Substitutions in a minibinder against a Bacteroidales PIN family toxin

The target is a putative toxin-antitoxin system toxin component of the PIN family, from Bacteroidales.

Target sequence: MRLYLDTNILVFLLGDHQSLDKDVLGMIFDYSNTLYTSTTCVHELIHLFQIKKISWRNQKGRHINAEDILDSLLSMSITILPISEKNLQVYATLPFLKDHRDPFDRLIIAQAISDKATLISSDLKFQWYEKYGLTFIQNKIGFVSPERRYEAPTVARPPQM

Starting minibinder sequence: MSEEEEREIVDSIIKVLRMMKDFLESALREIESSGDSSSESKERAEALKRRIERVEIRIFQLESI

Folding the sequences together gives this model.
């Protein structure tokens, strides 16, 4: 199965895997599935890093940079796909459903539709696009922490799943 | 964000990589214990070994930073 991971799923995967449903995490770790994300999602992830909402340091005071983020995603076998002209053709015809106007969300939706891949996201608004050809899987646990920004997880908690 | 919080983000990535390694190793053990010696089975096993090595190298890099 081809799985597309949106920005928030990447943030959870890198920094707070407890915000991923067990089934979602199992699909990500299942070697028979192929993992993708968009350059649009990685652009947003790097942007969050650059505005100091995500700051990574080692014990020697060195900052982990955007290249370390990219290397970690690649090491997890996540392929970063550029936006194609075919994706943009779908995007150009994608309706504005209700109050959903976020251009990055709509672009990722268009990419998943055009590439016939399953989009994984915590955002329920994506289900509105299923009748336009989107296959969508919701991550539900991450919704319980609604003010989502990448934060260091509390290290004192046990590593239970 | 404090220095301890930043260090824990790195540790979070390492934890996910270790979980992924465990899943990949379990899949490899299942293939190797099946007794299937076909070229397709050998190719899948080799692909899993390469993915495990990539994950191990990344864990080592992050622990060394």
């Amino acid at each position: 199965m081809r799985l597309y991971l949106d920005t928030n799923i990447l943030v959870f995967l890198l920094g707070d895997h407890q915000s991923l449903d067990k089934d979602v995490l199992g699909m990500i770790f299942d070697y028979s599935n192929t993992l993708y994300t968009s350059t649009t999602c990685v652009h947003e992830l790097i942007h969050l890093f650059q505005i100091k909402k995500i700051s990574w340091r080692n014990q020697k005071g060195r900052h982990i940079n955007a290249e370390d983020i990219l290397d970690s995603l690649l090491s997890m076998s996540i392929t970063i796909l550029p936006i194609s002209e075919k994706n943009l053709q779908v995007y150009a015809t994608l309706p504005f459903l209700k109050d959903h106007r976020d251009p990055f969300d709509r672009l990722i939706i268009a990419q998943a539709i055009s590439d016939k891949a399953t989009l994984i996201s915590s955002d329920l608004k994506f289900q509105w696009y299923e009748k336009y050809g989107l296959t969508f899987i919701q991550n539900k646990i991450g919704f319980v922490s609604p003010e989502r920004r990448y934060e260091a997880p509390t290290v004192a908690r046990p590593p239970q799943m | 964000m404090s220095e301890e919080e930043e260090r824990e983000i790195v540790d979070s990535i390492i934890k996910v990589l270790r979980m992924m390694k465990d899943f990949l190793e379990s899949a490899l053990r299942e293939i190797e214990s099946s007794g299937d010696s076909s070229s397709e089975s050998k190719e899948r096993a080799e692909a899993l070994k390469r993915r495990i090595e990539r994950v191990e190298i990344r864990i080592f890099q992050l622990e060394s930073i």

All structures and binding effects described here are computed predictions, not experimental measurements.

The first mutant, Q61->N, is predicted to bind the target worse than the starting design. Neither side chain at this position on the binder's second helix keeps a lasting contact with the target. The binder nevertheless shifts, and its E6 stops packing against target R57. The local contacts do not explain this, and the starting sequence remains the working design.

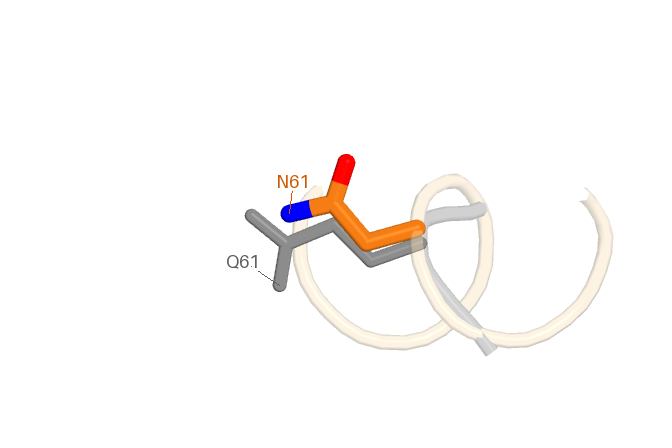
Q61->N, with no target residue near enough to draw; close-ups show the old side chain in gray, the new one in orange and target residues in blue. Each close-up shows one of several predicted models, with close polar atoms joined by dashes; some don't hold up in repeat predictions, and the text doesn't count them.

For E8->K + L17->Q, computed binding is far weaker than for the working design. Both sit on the first helix, where E8 has no lasting partner and L17 rests against target M76. The mutant cannot be placed reliably on the target, so there are no new contacts to tell us which substitution is responsible.

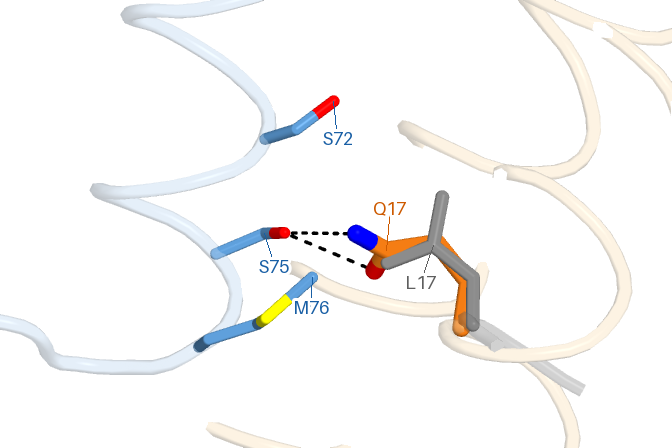
L17->Q, with target S72, S75 and M76.

Following F23->N + I65->A, the modelled complex shows severely impaired binding. Binder F23 lies against target F29, while the terminal I65 touches target N58 and hydrogen bonds to it through its own backbone. Both substitutions remove hydrophobic surface, a plausible cost, but the mutant's position is too uncertain to follow either contact.

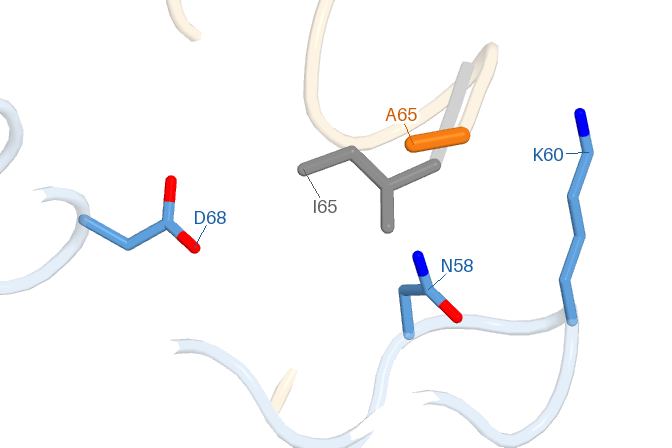
I65->A, with target N58, K60 and D68.

The I9->L + R44->K mutant is predicted to be a stronger binder than the working design. On the first helix, I9 leans on target W56, whereas leucine meets target F49 and P153 in a shifted pose. On the second, R44 only grazes target Y31, and lysine finds no lasting partner. Binder E6 leaves target R57 to settle against H63 and I64, hydrogen bonding to the I64 backbone, and binder I65 no longer rests on target N58. The reseating of the first helix probably helps, though neither substitution is tested alone. Both are carried forward.

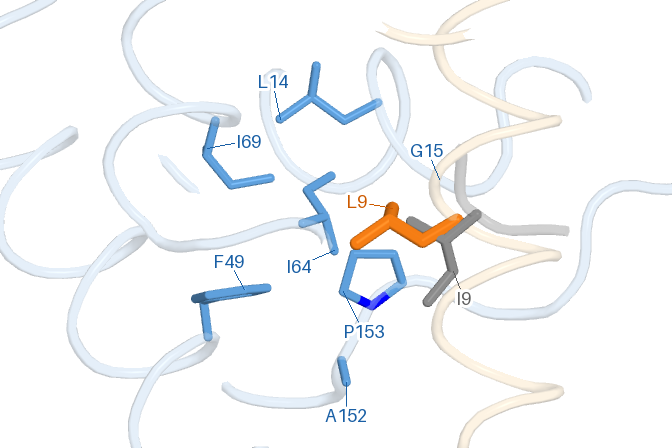
I9->L, with target L14, G15, F49, I64, I69, A152 and P153.

With I13->S + R51->Y, predicted affinity falls sharply. In the working design, I13 makes a hydrophobic contact with target L14, and R51 hydrogen bonds to target S77. Serine may be too small and polar for the first role and tyrosine poorly shaped for the second, but no dependable arrangement of the complex emerges to check either idea.

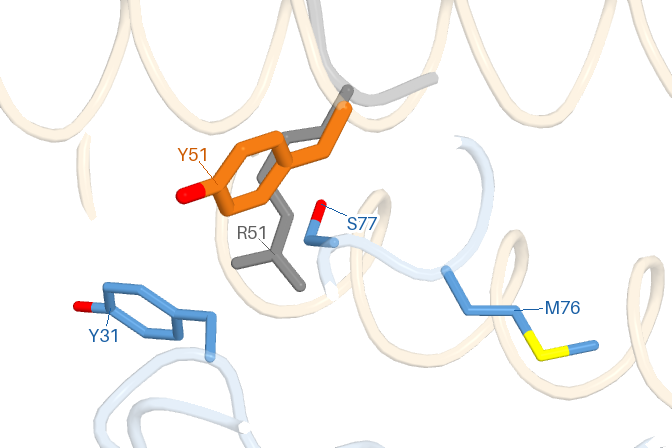
R51->Y, with target Y31, M76 and S77.

According to the prediction, E3->L + E6->R binds far worse than the working design. Binder E3 only brushes target Q59, and leucine holds no contact. At position 6, arginine gives up glutamate's packing against target W56, H63 and I64 and its hydrogen bond to the I64 backbone. In the shifted pose it lies near target R57, so repulsion between positive charges may add to the loss.

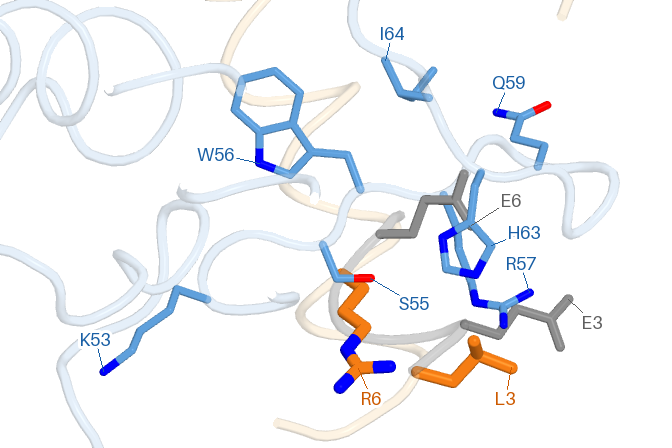
E3->L + E6->R, with target K53, S55, W56, R57, Q59, H63 and I64.

For E6->F + L62->Q, modelled binding is much weaker than for the working design. Phenylalanine cannot accept the hydrogen bond that binder E6 takes from the target backbone, while L62, late in the second helix, has only a glancing contact with target S72 to lose. Position 6 is thus the likelier cause, although the mutant gives no trustworthy pose.

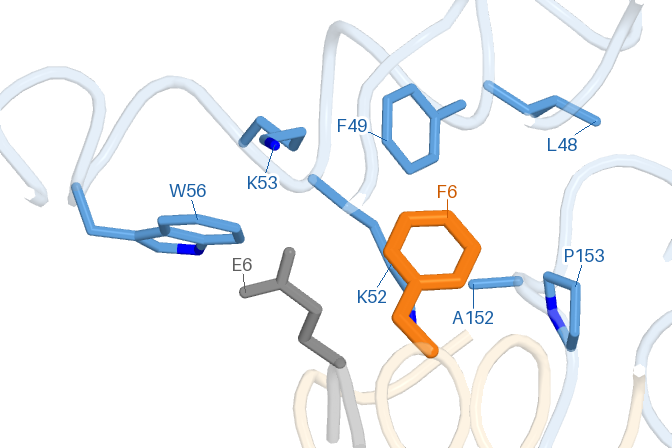
E6->F, with the mutant laid onto the earlier design's pose, and target L48, F49, K52, K53, W56, A152 and P153.

Following V16->L + F23->E, predicted binding is greatly impaired. Binder V16 nestles among target L13, H17, F29 and M76, where a larger side chain may not fit, and glutamate at 23 would replace an aromatic neighbour of target F29 with a charge. Either could matter, and the model cannot settle where this mutant sits.

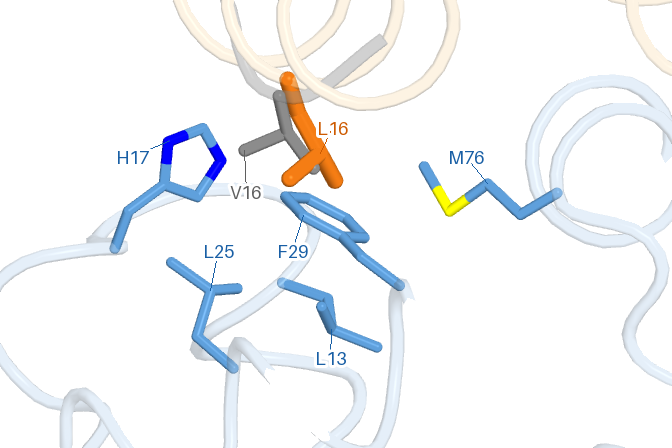
V16->L, with target L13, H17, L25, F29 and M76.

The A27->V + I65->A mutant is expected to be a far weaker binder than the working design. Valine keeps A27's contact with target Y31, but alanine at the binder's C terminus retains target R62 and loses I64. The pose moves, breaking the hydrogen bond from binder E6 to target I64 and separating binder V16 from target L13. I65->A has now appeared in two heavy losses, though never alone.

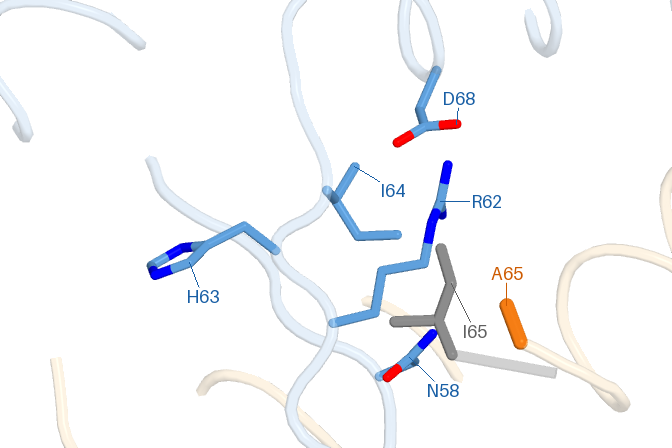
I65->A, with target N58, R62, H63, I64 and D68.

With L9->M + R58->N, computed affinity stays about where it was. Methionine keeps leucine's contacts with target F49 and P153 and also reaches T154. On the second helix, asparagine gives up arginine's salt bridge and backbone hydrogen bond with target D68 and its packing against D71 and S72, but still hydrogen bonds to S72 and touches S75. The salt bridge appears dispensable, unless methionine compensates. Neither substitution is kept.

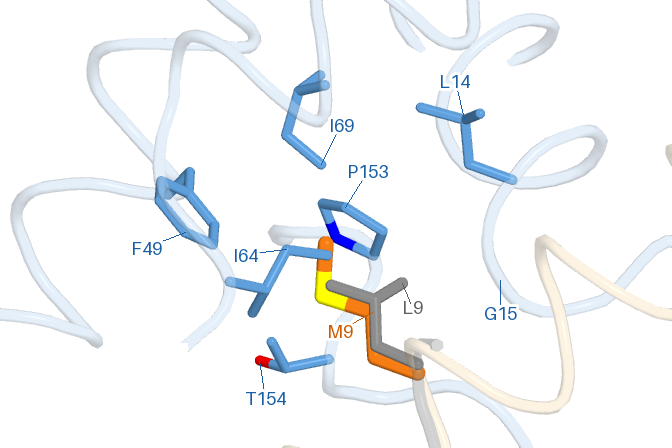
L9->M, with target L14, G15, F49, I64, I69, P153 and T154.

The prediction has V55->Q + R58->N binding far worse than the working design. Binder V55 just reaches target S75, beside R58's contacts along the same target helix, and the mutant has no reliable placement. Since R58->N is tolerated in the previous pairing, suspicion falls on the polar glutamine at 55, or on the combination.

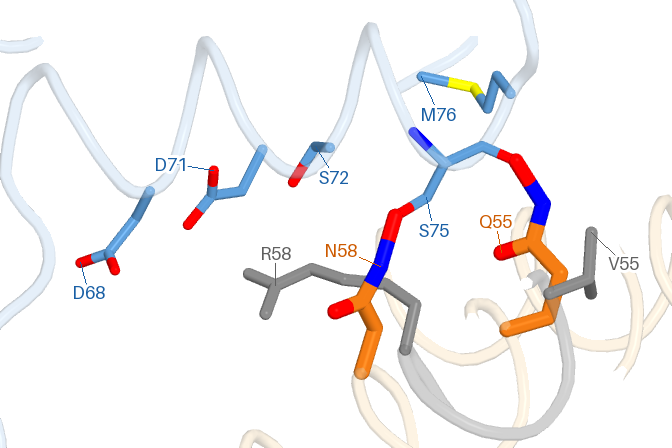
V55->Q + R58->N, with target D68, D71, S72, S75 and M76.

For M1->H + R51->I, predicted binding is much weaker than for the working design. Binder M1 lies against target K52 and W56 and hydrogen bonds to both through its backbone, whereas histidine makes no lasting contact. Isoleucine at 51 only skims target S77 and cannot replace arginine's hydrogen bond. Two separate attachments loosen together, so the cost cannot be apportioned.

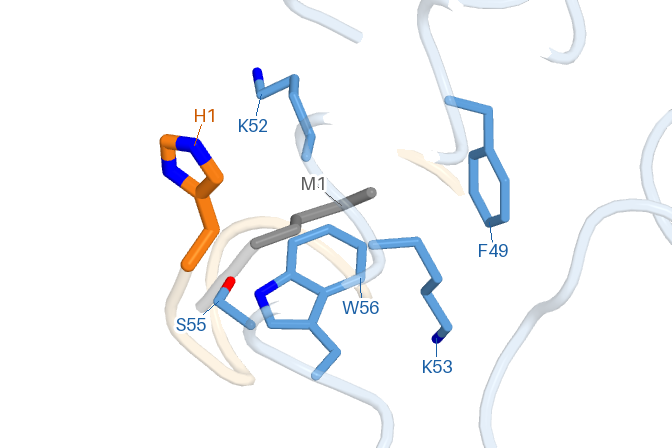
M1->H, with target F49, K52, K53, S55 and W56.

Following V55->L, the modelled complex shows improved binding. Where valine hardly reaches target S75, the longer leucine packs against both S75 and M76. Binder R54 also gains a hydrogen bond to the backbone of target L74, although binder V16 loses touch with target H17 and M76. The gain belongs to this single substitution, probably because it fills space beside the target methionine with nonpolar surface. L55 joins the working design.

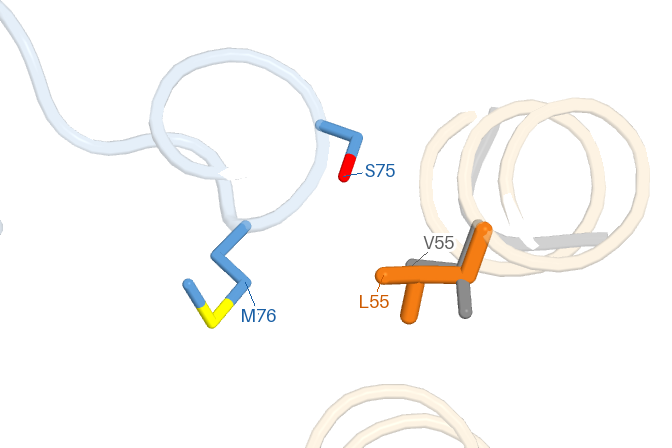
V55->L, with target S75 and M76.

With E6->Q + L17->V, expected affinity falls. Valine preserves the contact of binder position 17 with target M76. Glutamine at 6 touches target I54 and I64 but lacks glutamate's hydrogen bonds to H63 and the I64 backbone. The two side chains are nearly the same size, which suggests that the carboxylate matters, though the smaller valine may contribute.

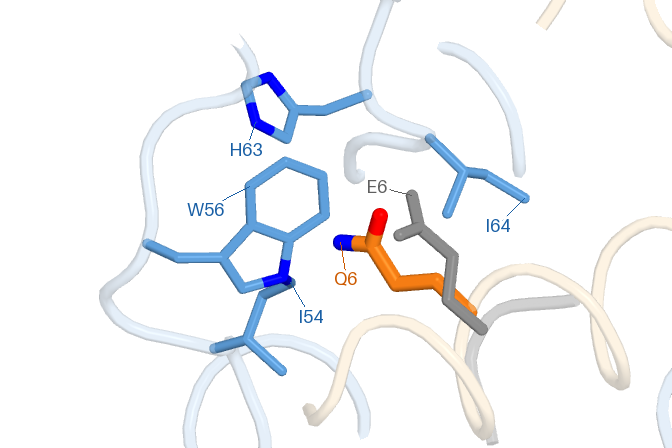
E6->Q, with target I54, W56, H63 and I64.

According to the prediction, K15->D binds about as well as the working design. On the first helix, lysine lies against target H17, and aspartate hydrogen bonds to it instead. One interaction seems to stand in for the other despite the reversed charge, and K15 stays.

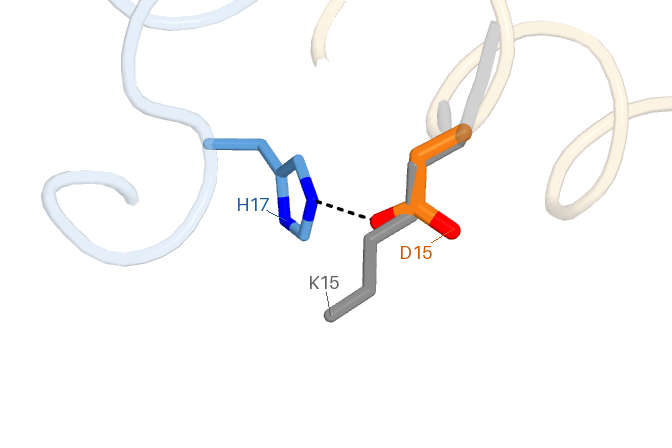
K15->D, with target H17.

For E6->Q + R54->N, computed binding is weaker than for the working design. Glutamine again loses the hydrogen bonds to target H63 and I64, this time touching only W56. The short asparagine at 54 drops arginine's bond to the target L74 backbone and scarcely reaches S75. A new contact between binder I31 and target Y31 apparently does not make up the difference.

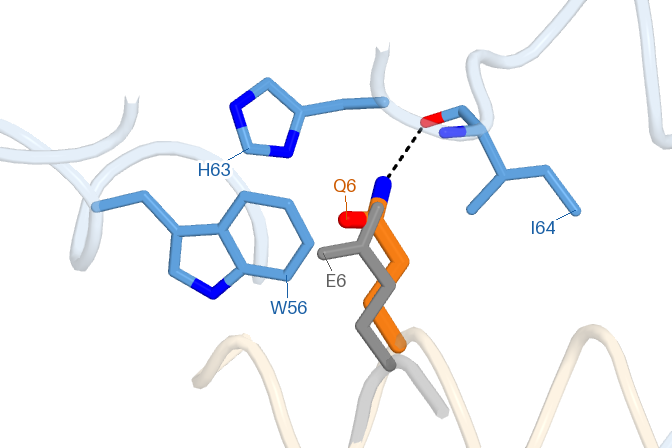
E6->Q, with target W56, H63 and I64.

Following L17->Q + R58->N, predicted binding improves. Glutamine keeps leucine's packing against target M76 and adds a hydrogen bond to S75. Asparagine lets go of target D68 and D71 but holds its hydrogen bond to S72 and its contact with S75, while binder R54 loses its bond to target L74. The two amides seem well matched to these target serines, and both are carried forward. Each has also appeared in a heavy loss, so the accompanying substitution or the surrounding sequence evidently matters.

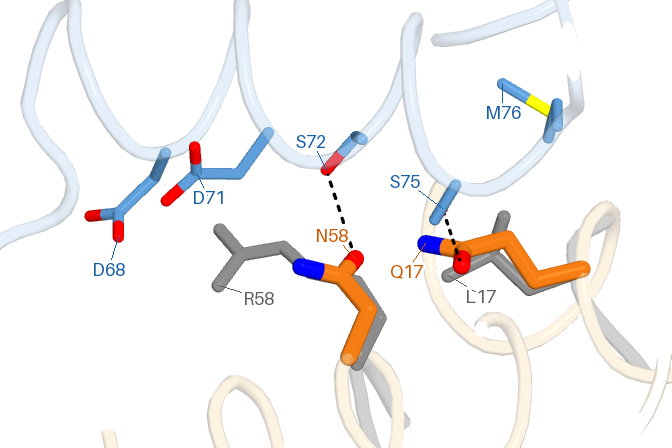
L17->Q + R58->N, with target D68, D71, S72, S75 and M76.

The E3->I + L24->W mutant is predicted to be little different from the working design in binding. Both first-helix positions start with only marginal contacts. Isoleucine now rests on target Q59, and tryptophan lies against target Y31 and M76 and hydrogen bonds to the F29 backbone. Binder R51 and R54, however, lose their hydrogen bonds to target S77, which may cancel the gains. The pair is not kept.

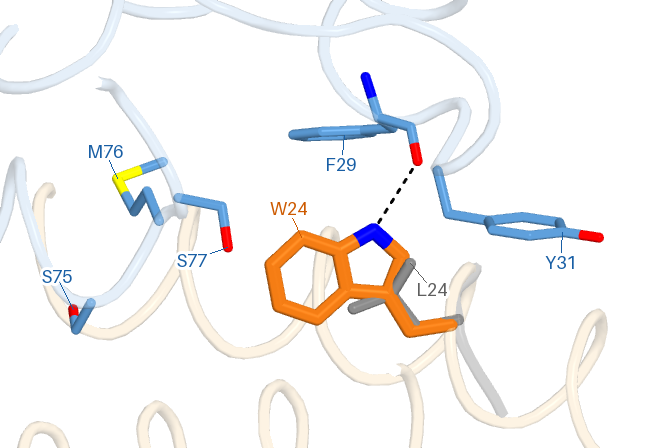
L24->W, with target F29, Y31, S75, M76 and S77.

The best design overall carries I9->L + L17->Q + R44->K + V55->L + R58->N. It is predicted to bind far better than the starting design, and its interface is modelled with confidence.

Final sequence: MSEEEERELVDSIIKVQRMMKDFLESALREIESSGDSSSESKEKAEALKRRIERLEINIFQLESI

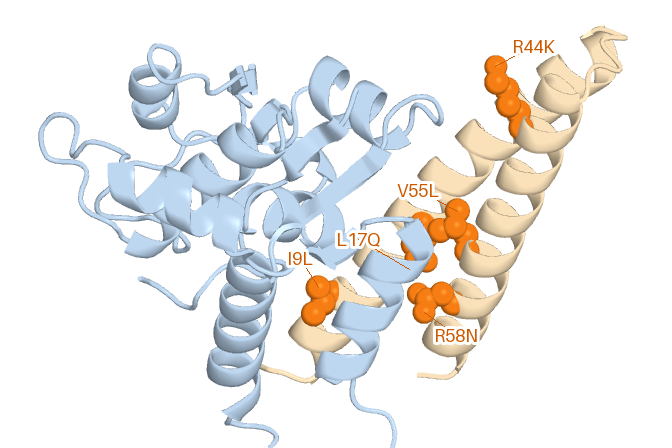
The final complex, with the target pale blue, the binder pale orange and side chains that differ from the start as orange spheres.

Against this target, the predictions favor a largely hydrophobic face on the binder's first helix: L9 against target F49, I64 and V155, I13 against target L14, and V16, M19, M20 and F23 gathered around target F29. They favor glutamate at binder position 6, hydrogen bonded to target H63 and the I64 backbone. Around target S72, S75 and M76, the preferred arrangement is leucine at binder position 55, the only gain traced to a single substitution, with neutral amides at 17 and 58. Binder arginines 51 and 54 reach target S77, and the large nonpolar residues at the binder's ends also take part, M1 beside target F49, K52 and W56, and I65 beside target R62, H63 and I64.

The predictions argue against replacing binder E6, putting polar residues at 13, 23 or 55, enlarging V16, exchanging either of those arginines, or changing the terminal residues, although all these warnings come from paired substitutions. Binder position 15 accepts either lysine or aspartate, a salt bridge to target D68 appears unnecessary, and added contacts may bring no predicted benefit when existing hydrogen bonds are lost along the way.